The starting design was a 69-residue helical minibinder set against a lysozyme. All structures and binding outcomes described here came from computational prediction, and none was measured in an assay.

Target sequence: MARVSPRVIAAALAIAVPLTLHFEGTRTTAYADPVGIPTACTGHTGKDVRVGRVYSPAECTTLLNADSAEAMGAVLDLTTGPINANELAALTDFTFNVGRGNLASSTLLKKFNAGDHAGACKELLRWVYAKGVKLRGLELRRQAEYEVCIK

Starting binder: REPLSDAYERDQAALPAEAGDQRRLIRVIVALEQRYRDEYGPSAAVRFIIALGDYLDSPEYRRRAREAR

This is the structural model for those sequences.
């Protein structure tokens, strides 16, 4: 049924939502990210996003709600064993940014599910490329996620 | 502007009675975090989302959820 208590979910979101907002920012007009991916609101991507499309603040809130729920849901679906609010928050921001598929196939997930939580947290630091390009923004984001993860 | 304590009591009362759907719960909490941040600032948002999590894990909420079924 529930993988974690509502208290853990709330505590994790109190950390993860500000973290995601910080690194994604929020823009109501869709734009191309550094590697050309159409992006809107708070890091929202997908087939319906077209550069120049305008979103209301309410639409941006709806997208963030759905995207955060999808990201945290993926972490809870794919991880096994105990997870604390800090780990859940860090992995939620990570999964928000890189997607469920990348988490599912990651060495990070393998280490986490083998009980090596510290090693899993360190794996975050490797995820600094987008379309083959190392991005300073990703390095900063992974470091922030790592520091949350090991608390 | 609505007093923060009244907003919290209203939002607490409006929480879904069914806590089994984690995705719905996550969406509700994220929406409240954003609204509290916008209306009362980031420190208030953190405090009230933590308090909300404590309430959702409380015997009071669990009784409420059972009775609503």
């Amino acid at each position: 049924m529930a993988r974690v208590s509502p208290r853990v979910i709330a505590a994790a979101l109190a950390i993860a939502v500000p973290l995601t907002l910080h690194f994604e920012g929020t823009r109501t007009t869709a734009y191309a990210d550094p590697v050309g991916i159409p992006t809107a609101c708070t890091g929202h991507t997908g087939k319906d996003v077209r550069v120049g499309r305008v979103y209301s603040p309410a639409e941006c809130t709806t997208l963030l709600n759905a995207d955060s729920a999808e990201a945290m849901g993926a972490v809870l679906d794919l991880t096994t064993g105990p997870i604390n609010a800090n780990e859940l928050a860090a992995l939620t921001d990570f999964t928000f940014n890189v997607g469920r598929g990348n988490l599912a196939s990651s060495t990070l997930l393998k280490k986490f599910n083998a009980g090596d939580h510290a090693g899993a947290c360190k794996e975050l630091l490797r995820w600094v490329y987008a379309k083959g390009v190392k991005l300073r923004g990703l390095e900063l984001r992974r470091q922030a996620e790592y520091e949350v993860c090991i608390k | 502007r609505e007093p923060l304590s009244d907003a919290y009591e209203r939002d607490q009362a409006a929480l879904p009675a069914e806590a089994g759907d984690q995705r719905r719960l996550i969406r509700v909490i994220v929406a409240l975090e954003q609204r509290y941040r916008d209306e009362y600032g980031p420190s208030a948002a953190v405090r009230f989302i933590i308090a909300l999590g404590d309430y959702l894990d409380s015997p009071e909420y669990r009784r409420r959820a059972r009775e609503a079924r």

The binder lay against the target with its second and third helices. From helix 2, Ile26, Ile29 and Val30 gathered around the target's Leu13, on a largely nonpolar surface formed by the N-terminal helix and the helix carrying Leu64, Asn65, Ala69 and Met72. From helix 3, Ile49 and Ile50 covered the target's Ala10, Ala11 and Ala14. Charges sat at the rim, where binder Arg23 paired with target Glu70 and Asp77, and binder Asp54 and Asp57 with target Arg7. Each design was built on, and compared with, the best one so far, called the baseline.

## Design 1: R23H+I50F

The predicted effect of R23H+I50F was reduced binding. Binder Arg23 had formed salt bridges with the target's Glu70 and Asp77, although it also lay near the like charge of Arg100, and binder Ile50 had rested on target Ala11. The variant had no reliable pose. A shorter, mostly neutral histidine would struggle to keep those bridges, and phenylalanine may have fitted poorly against the helix, but the two effects could not be separated.

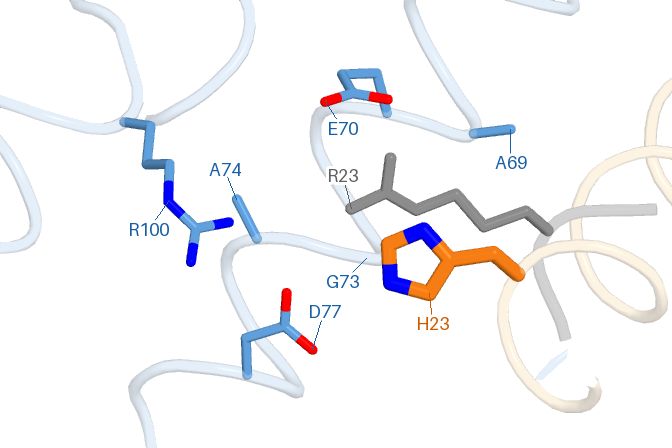
R23H near target Glu70, Asp77 and Arg100, with the old side chain in gray, the new one in orange and the target's residues in blue. The close-ups each come from a single predicted structure, whose polar contacts are dashed; the description keeps to bonds found in a majority of the models.

## Design 2: A31S+D57L

A31S+D57L was predicted to make the binder much less potent than the baseline. Binder Ala31 had only grazed target Asn65, while Asp57 had packed against target Arg7 and paired with its charge. Leucine cannot form that salt bridge, and serine favors a helix less than alanine does. Either might have mattered, but the complex was too uncertain to show new contacts.

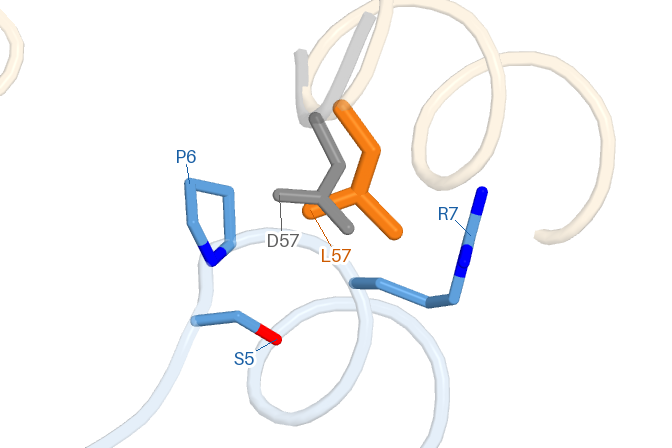
D57L beside target Ser5, Pro6 and Arg7, with the variant laid onto the earlier design's pose.

## Design 3: I26F+D54Q

Relative to the baseline, I26F+D54Q made the modelled interaction far weaker. Binder Ile26 had sat between the two target helices, touching Leu13, Ala69 and Met72, where an aromatic ring could plausibly be too bulky. At binder position 54, glutamine removed the charge that had paired with target Arg7. No dependable pose emerged to help assign the blame.

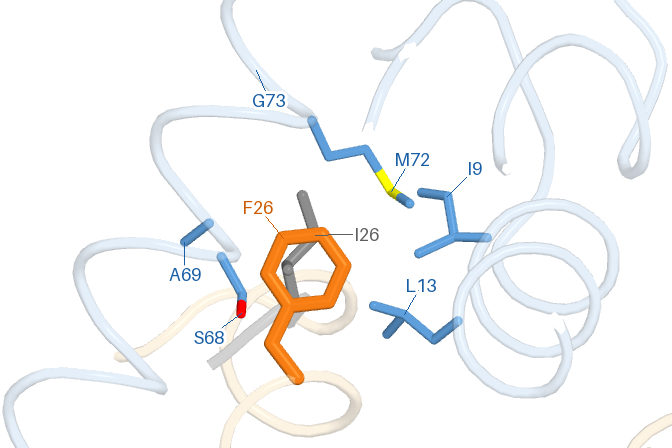
I26F among target Ile9, Leu13, Ala69 and Met72.

## Design 4: Q22M+A31N

Q22M+A31N strongly destabilized the predicted complex. Binder Gln22 had packed on target Ile9, and Ala31 had been at the fringe of target Asn65. Methionine gave up a polar amide, and asparagine put a poorer helix former in the middle of helix 2. The variant could not be placed with confidence, and the modest original contacts did not explain so large a loss.

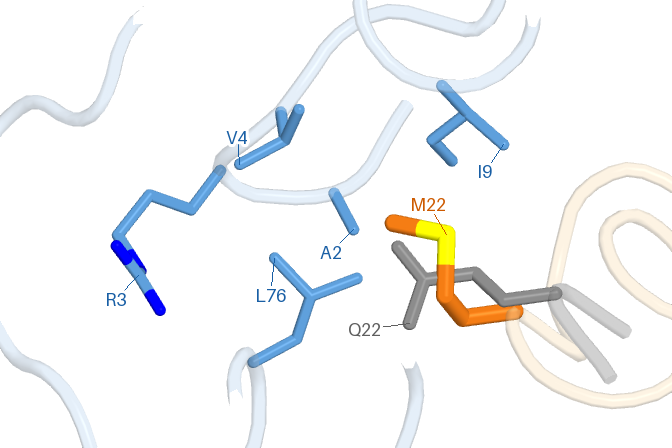
Q22M near target Ala2, Arg3, Val4, Ile9 and Leu76.

## Design 5: G53D

The calculation for G53D suggested poorer binding. Binder Gly53, on helix 3, had lightly brushed the target's Pro6, Arg7 and Ala10. An acid near Arg7 might look attractive, but the variant lacked a trustworthy pose. The glycine probably allowed the helices to approach closely, leaving little room for a side chain.

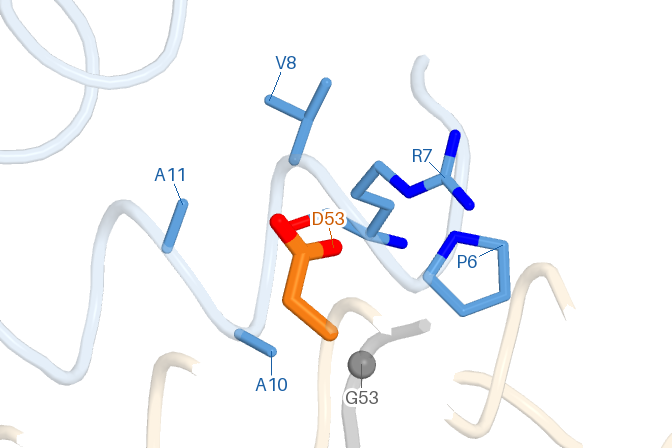
G53D facing target Pro6, Arg7 and Ala10, with the variant laid onto the earlier design's pose.

## Design 6: V30S+E33F

For V30S+E33F, the prediction was greatly enhanced binding. Binder Val30 had packed on target Leu13, Val17, Leu64, Asn65 and Ser68. Serine kept the Leu13 contact and made a hydrogen bond to Asn65. Binder Glu33 had held a charge against target Val17, whereas phenylalanine spread across Leu13, Ala14, Val17 and Pro18.

Elsewhere in the binder, Gln22 gained a hydrogen bond to the backbone of target Val4, and Ile26 and Ile29 reached target Ile9. Binder Arg37 lost its packing on target Pro18 and Leu21, as did Ile49 on Ala10. The gain may have come from the new hydrogen bonds, from clearing an acid off a nonpolar patch, or both. The pair was carried forward as the new baseline.

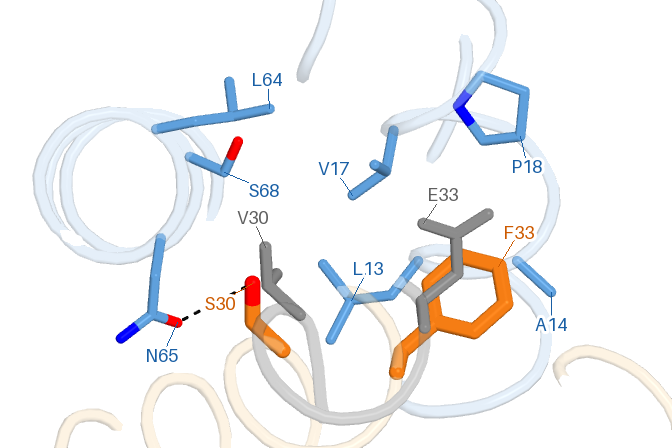
V30S+E33F against target Leu13, Ala14, Val17, Pro18 and Asn65.

## Design 7: G53Q+D57W

G53Q+D57W was expected to leave the binder far less potent. Binder Gly53 had again been just within reach of target Pro6, Arg7 and Ala10, and Asp57 had packed on Pro6 and formed a salt bridge with Arg7. Both replacements added bulk at this end of the target helix, and tryptophan also removed the charge. Crowding would agree with G53D, though there was no credible pose to confirm it.

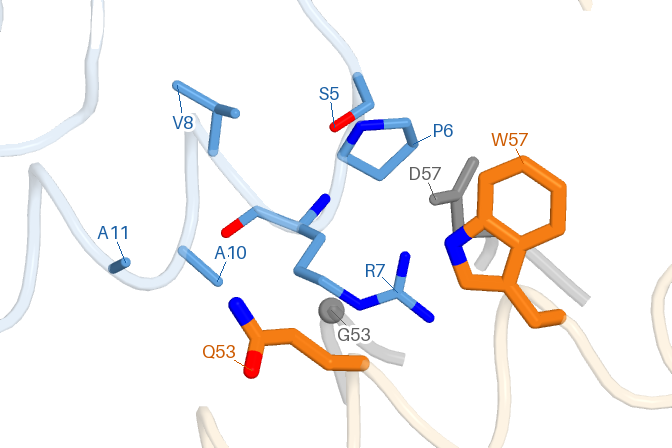
G53Q+D57W near target Pro6, Arg7 and Ala10, with the variant laid onto the earlier design's pose.

## Design 8: Q22M+I49W

Compared with the baseline, Q22M+I49W made the predicted interaction much weaker, and the binder's placement became uncertain. Binder Gln22 had been hydrogen bonded to the backbone of target Arg3 and Val4, something a methionine side chain cannot reproduce. Binder Ile49 had only skimmed target Ala10 and Ala14, but light contact need not mean room for tryptophan. As in design 4, Q22M had a partner, so its own cost remained unknown.

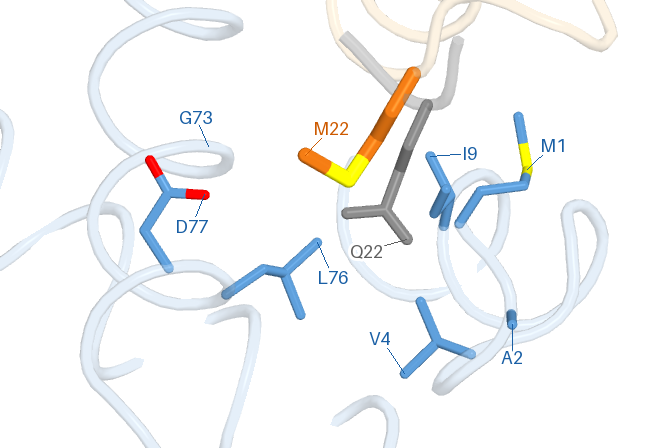
Q22M near target Ala2, Val4, Ile9 and Leu76.

## Design 9: A31V+R37H

The computed outcome of A31V+R37H was a greatly destabilized complex. Binder Ala31 had made a backbone hydrogen bond to target Asn65, and Arg37 had been in marginal contact with target Pro18 and Leu21. Valine keeps the same backbone groups, but its branching could have disturbed the helix there. No well-defined pose was available to test this or to judge the histidine.

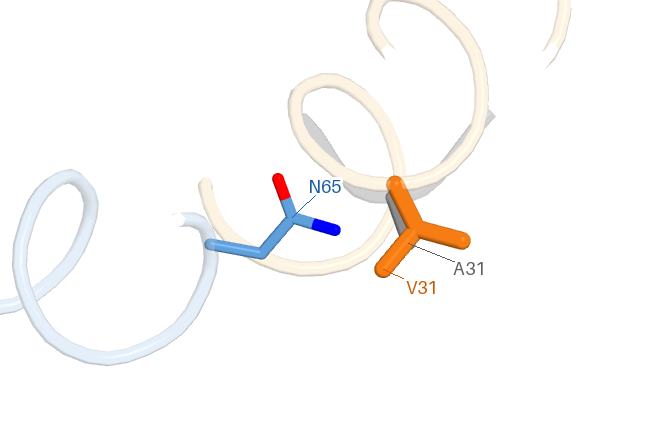
A31V next to target Asn65.

## Design 10: D57E

Modelling D57E suggested much poorer binding. Like the aspartate, binder Glu57 packed on target Pro6 and Arg7 and formed the salt bridge, and it added hydrogen bonds to Ser5 and the Arg7 backbone. Binder Ser30 also gained packing on target Asn65, while Gln22 lost its hydrogen bond to the backbone of target Val4. These contacts did not readily explain the drop. Keeping the charge and adding hydrogen bonds was evidently no guarantee of a better prediction.

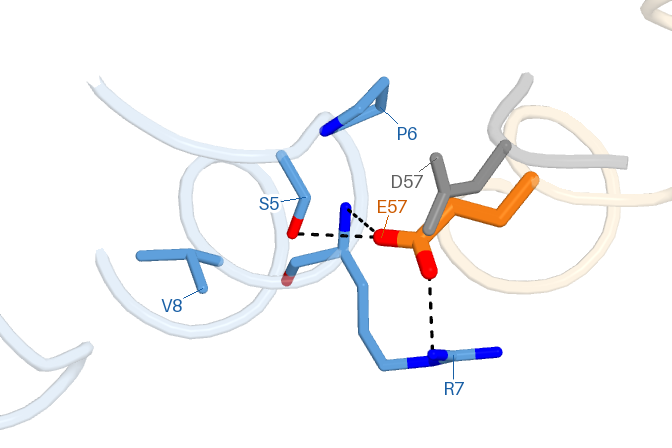
D57E beside target Ser5, Pro6 and Arg7.

## Design 11: Q34L+I50L

With Q34L+I50L, the prediction was enhanced binding. Binder Gln34 had packed on target Val17, Leu64 and Asn65, and leucine kept these contacts while adding Thr61. Binder Leu50 sat on target Ala11 just as isoleucine had. A nonpolar side chain probably suited the Val17 and Leu64 surface better than an amide, and leucine is a good helix former at either site, but neither mutation was tested alone. Both passed into the baseline.

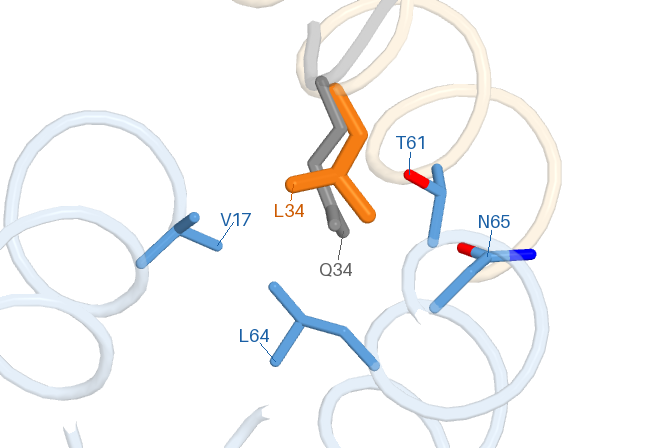
Q34L against target Val17, Thr61, Leu64 and Asn65.

## Design 12: L34P+D54K

L34P+D54K was predicted to render the binder far less potent, and it yielded no convincing pose. Proline removed the binder leucine that had covered target Val17, Thr61, Leu64 and Asn65, and it would be expected to kink helix 2. Lysine at binder position 54 replaced the salt bridge to target Arg7 with a like charge. Either change could have been responsible.

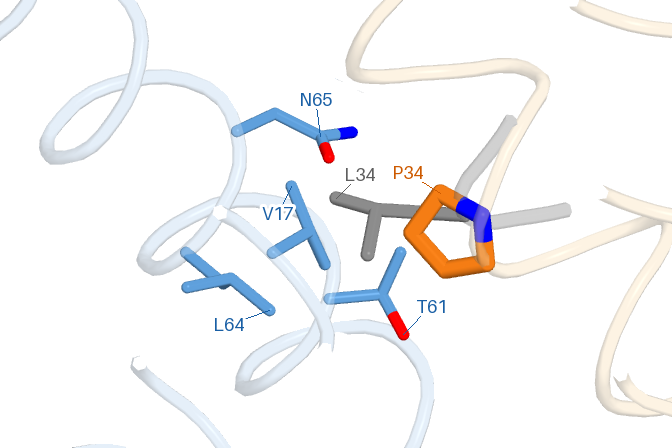
L34P near target Val17, Thr61, Leu64 and Asn65.

## Design 13: Q22E+I29L

Against the baseline, Q22E+I29L made the modelled interaction neither appreciably stronger nor weaker. Binder Gln22 had touched target Leu76 and hydrogen bonded to the Arg3 backbone. Glutamate kept both, added a bond to the Val4 backbone, and packed on Ala2 and Arg3. Binder Leu29 retained the isoleucine's contacts with target Ile9 and Ala10 but lost Leu13. Both mutations may have been harmless, or a gain may have offset a loss. The pair was not kept.

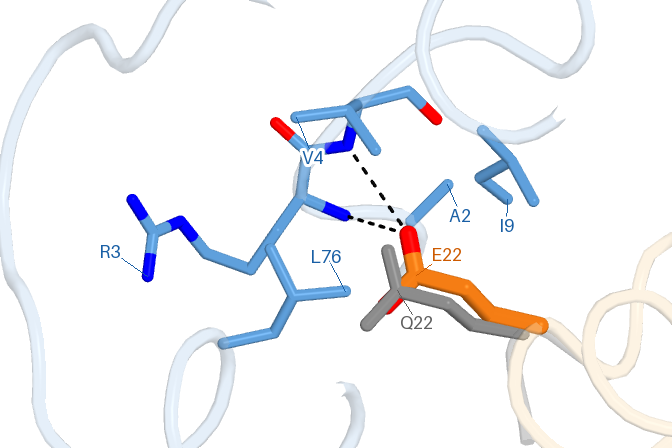
Q22E beside target Ala2, Arg3, Val4 and Leu76.

## Design 14: L25A

L25A stabilized the predicted complex. Binder Leu25 had packed on target Pro6, whereas alanine merely brushed Ile9. The gains appeared on binder helix 3, where Ile49 settled onto target Ala10 and Ala14, and Leu50 onto Ala10. Binder Arg23 lost its salt bridge to target Glu70. Trimming the leucine may have let helix 3 seat more closely on the target's alanines. This design became the baseline.

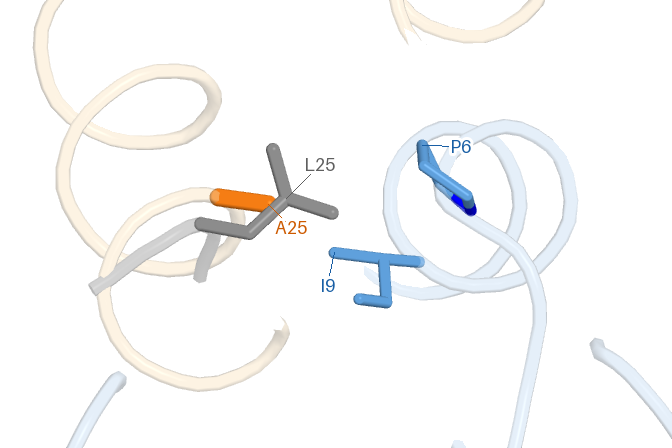
L25A near target Pro6 and Ile9.

## Design 15: I26V+F33S

The calculation for I26V+F33S pointed to far poorer binding. Binder Val26 touched the same target residues as isoleucine, Ile9, Ala69 and Met72, though with a smaller side chain. Binder Ser33 barely reached target Val17, giving up the ring's coverage of Leu13, Ala14 and Pro18. Binder Ile49 and Leu50 lost target Ala14 and Ala10, respectively, while Arg37 picked up target Leu21 and Arg23 moved clear of target Arg100. Shrinking two central side chains together may have loosened the fit.

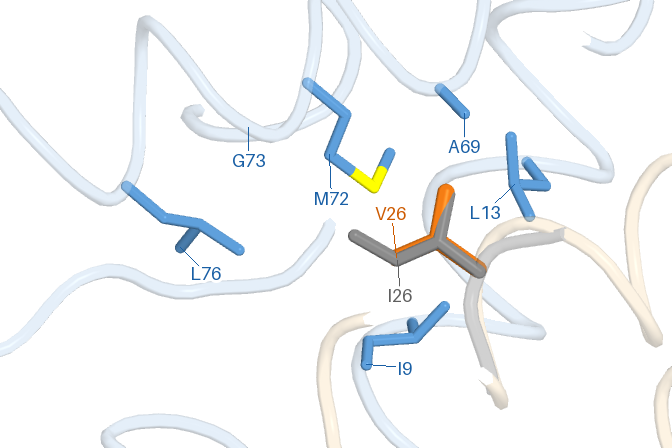
I26V among target Ile9, Leu13, Ala69 and Met72.

## Design 16: F33G

F33G had essentially no predicted effect on binding. Binder Phe33 had covered target Leu13, Ala14, Val17 and Pro18, and glycine made no consistent contact. Binder Arg37 gained packing on target Leu21 and Asp57 regained its salt bridge to target Arg7, while Ile49 and Leu50 lost target Ala10 and Asp54 stopped packing on Arg7.

The ring was therefore dispensable in this background. The loss in design 15 might instead reflect Val26, serine in particular, or their combination, and the gain in design 6 may have owed more to Ser30 or the removal of Glu33. The baseline kept Phe33.

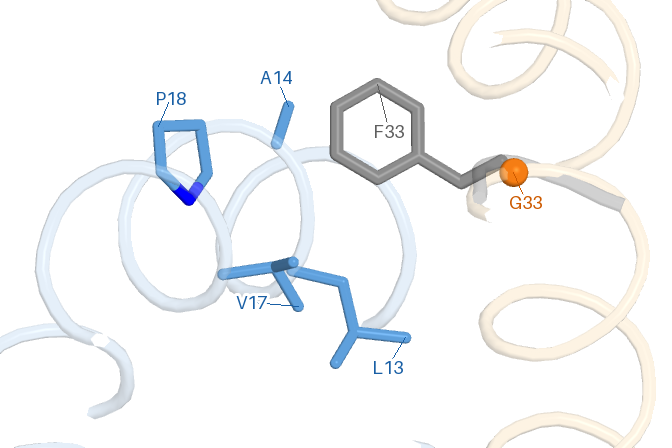
F33G opposite target Leu13, Ala14, Val17 and Pro18.

## Design 17: A31G+R37M

A31G+R37M was expected to make the binder much less potent. Binder Gly31 preserved the backbone hydrogen bond to target Asn65, and Met37 grazed target Leu21, much as arginine had grazed Pro18 and Leu21. Binder Arg23 and Asp57 recovered salt bridges to target Glu70 and Arg7, respectively, while Leu50 lost its packing on Ala10 and Asp54 on Arg7. These shifts hardly accounted for the result, though glycine may have made helix 2 less stable.

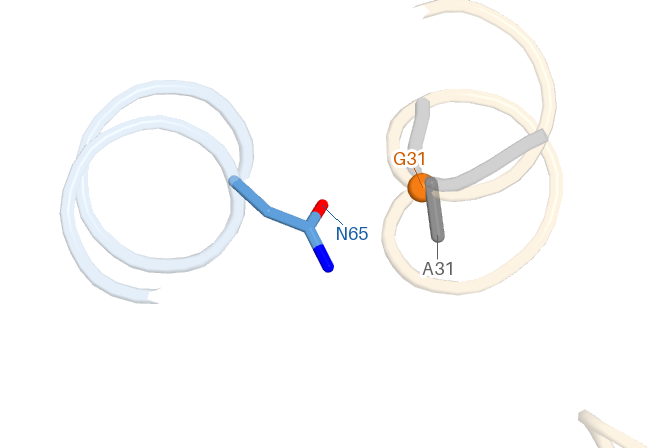
A31G next to target Asn65.

## Design 18: D54T

Relative to the baseline, D54T left the predicted interaction about as strong as before. Binder Asp54 had packed on target Arg7 and formed a salt bridge with it, while threonine made only glancing contact. This rim salt bridge apparently contributed little, which cast more suspicion on I26F in design 3 and L34P in design 12, without isolating either. The mutation was not kept.

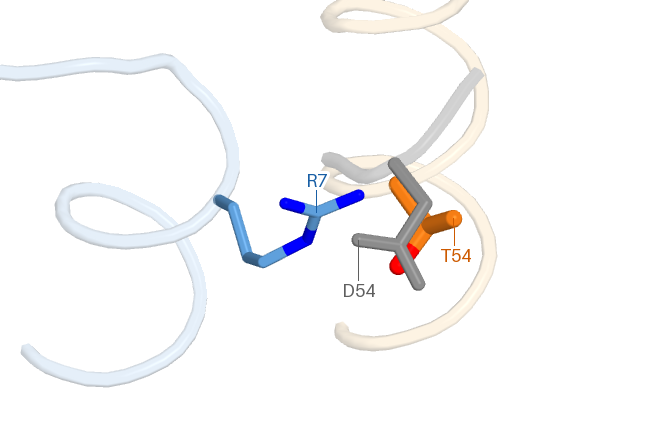
D54T beside target Arg7.

## The final design

The best design overall was design 14, carrying L25A+V30S+E33F+Q34L+I50L. Its interface was confidently modelled, and it was predicted to bind far better than the starting design.

Final binder: REPLSDAYERDQAALPAEAGDQRRAIRVISALFLRYRDEYGPSAAVRFILALGDYLDSPEYRRRAREAR

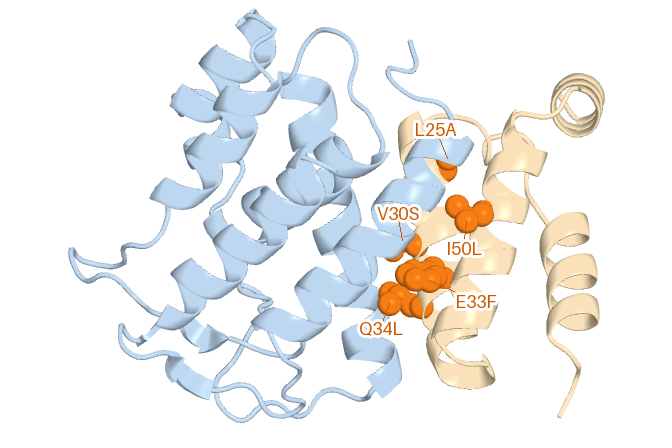
The whole final complex, with the target in pale blue, the binder in pale orange and the side chains that differ from the start as orange spheres.

## What the target wants

The predictions favored a close nonpolar fit along the target's N-terminal helix and its neighbor. Binder Ile26 and Ile29 covered target Ile9, Ala10, Leu13, Ala69 and Met72, Leu34 lay on Thr61 and Leu64, and Ile49 and Leu50 lay on the target's alanines. Medium-sized aliphatic side chains suited these sites, while small residues were favored at binder positions 25 and 53. Position 33 accepted phenylalanine or glycine, so an uncharged residue may matter more there than a large one.

The favored polar contacts ran from binder Ser30 and the Ala31 backbone to target Asn65, and from a glutamine or glutamate at binder position 22 to the backbone of target Arg3 and Val4. At the rim, binder Arg23 kept its pairing with target Asp77. The acid at binder position 54 was expendable, whereas position 57 preferred aspartate even to glutamate.

The clearest mutations to avoid were G53D and D57E, each unfavorable alone. Proline in helix 2, methionine at position 22, aromatics at 26, 49 or 50, valine at 26, and replacements of Arg23, Ala31 or Arg37 also accompanied weaker predicted binding, but only in pairs, so those cautions are less certain.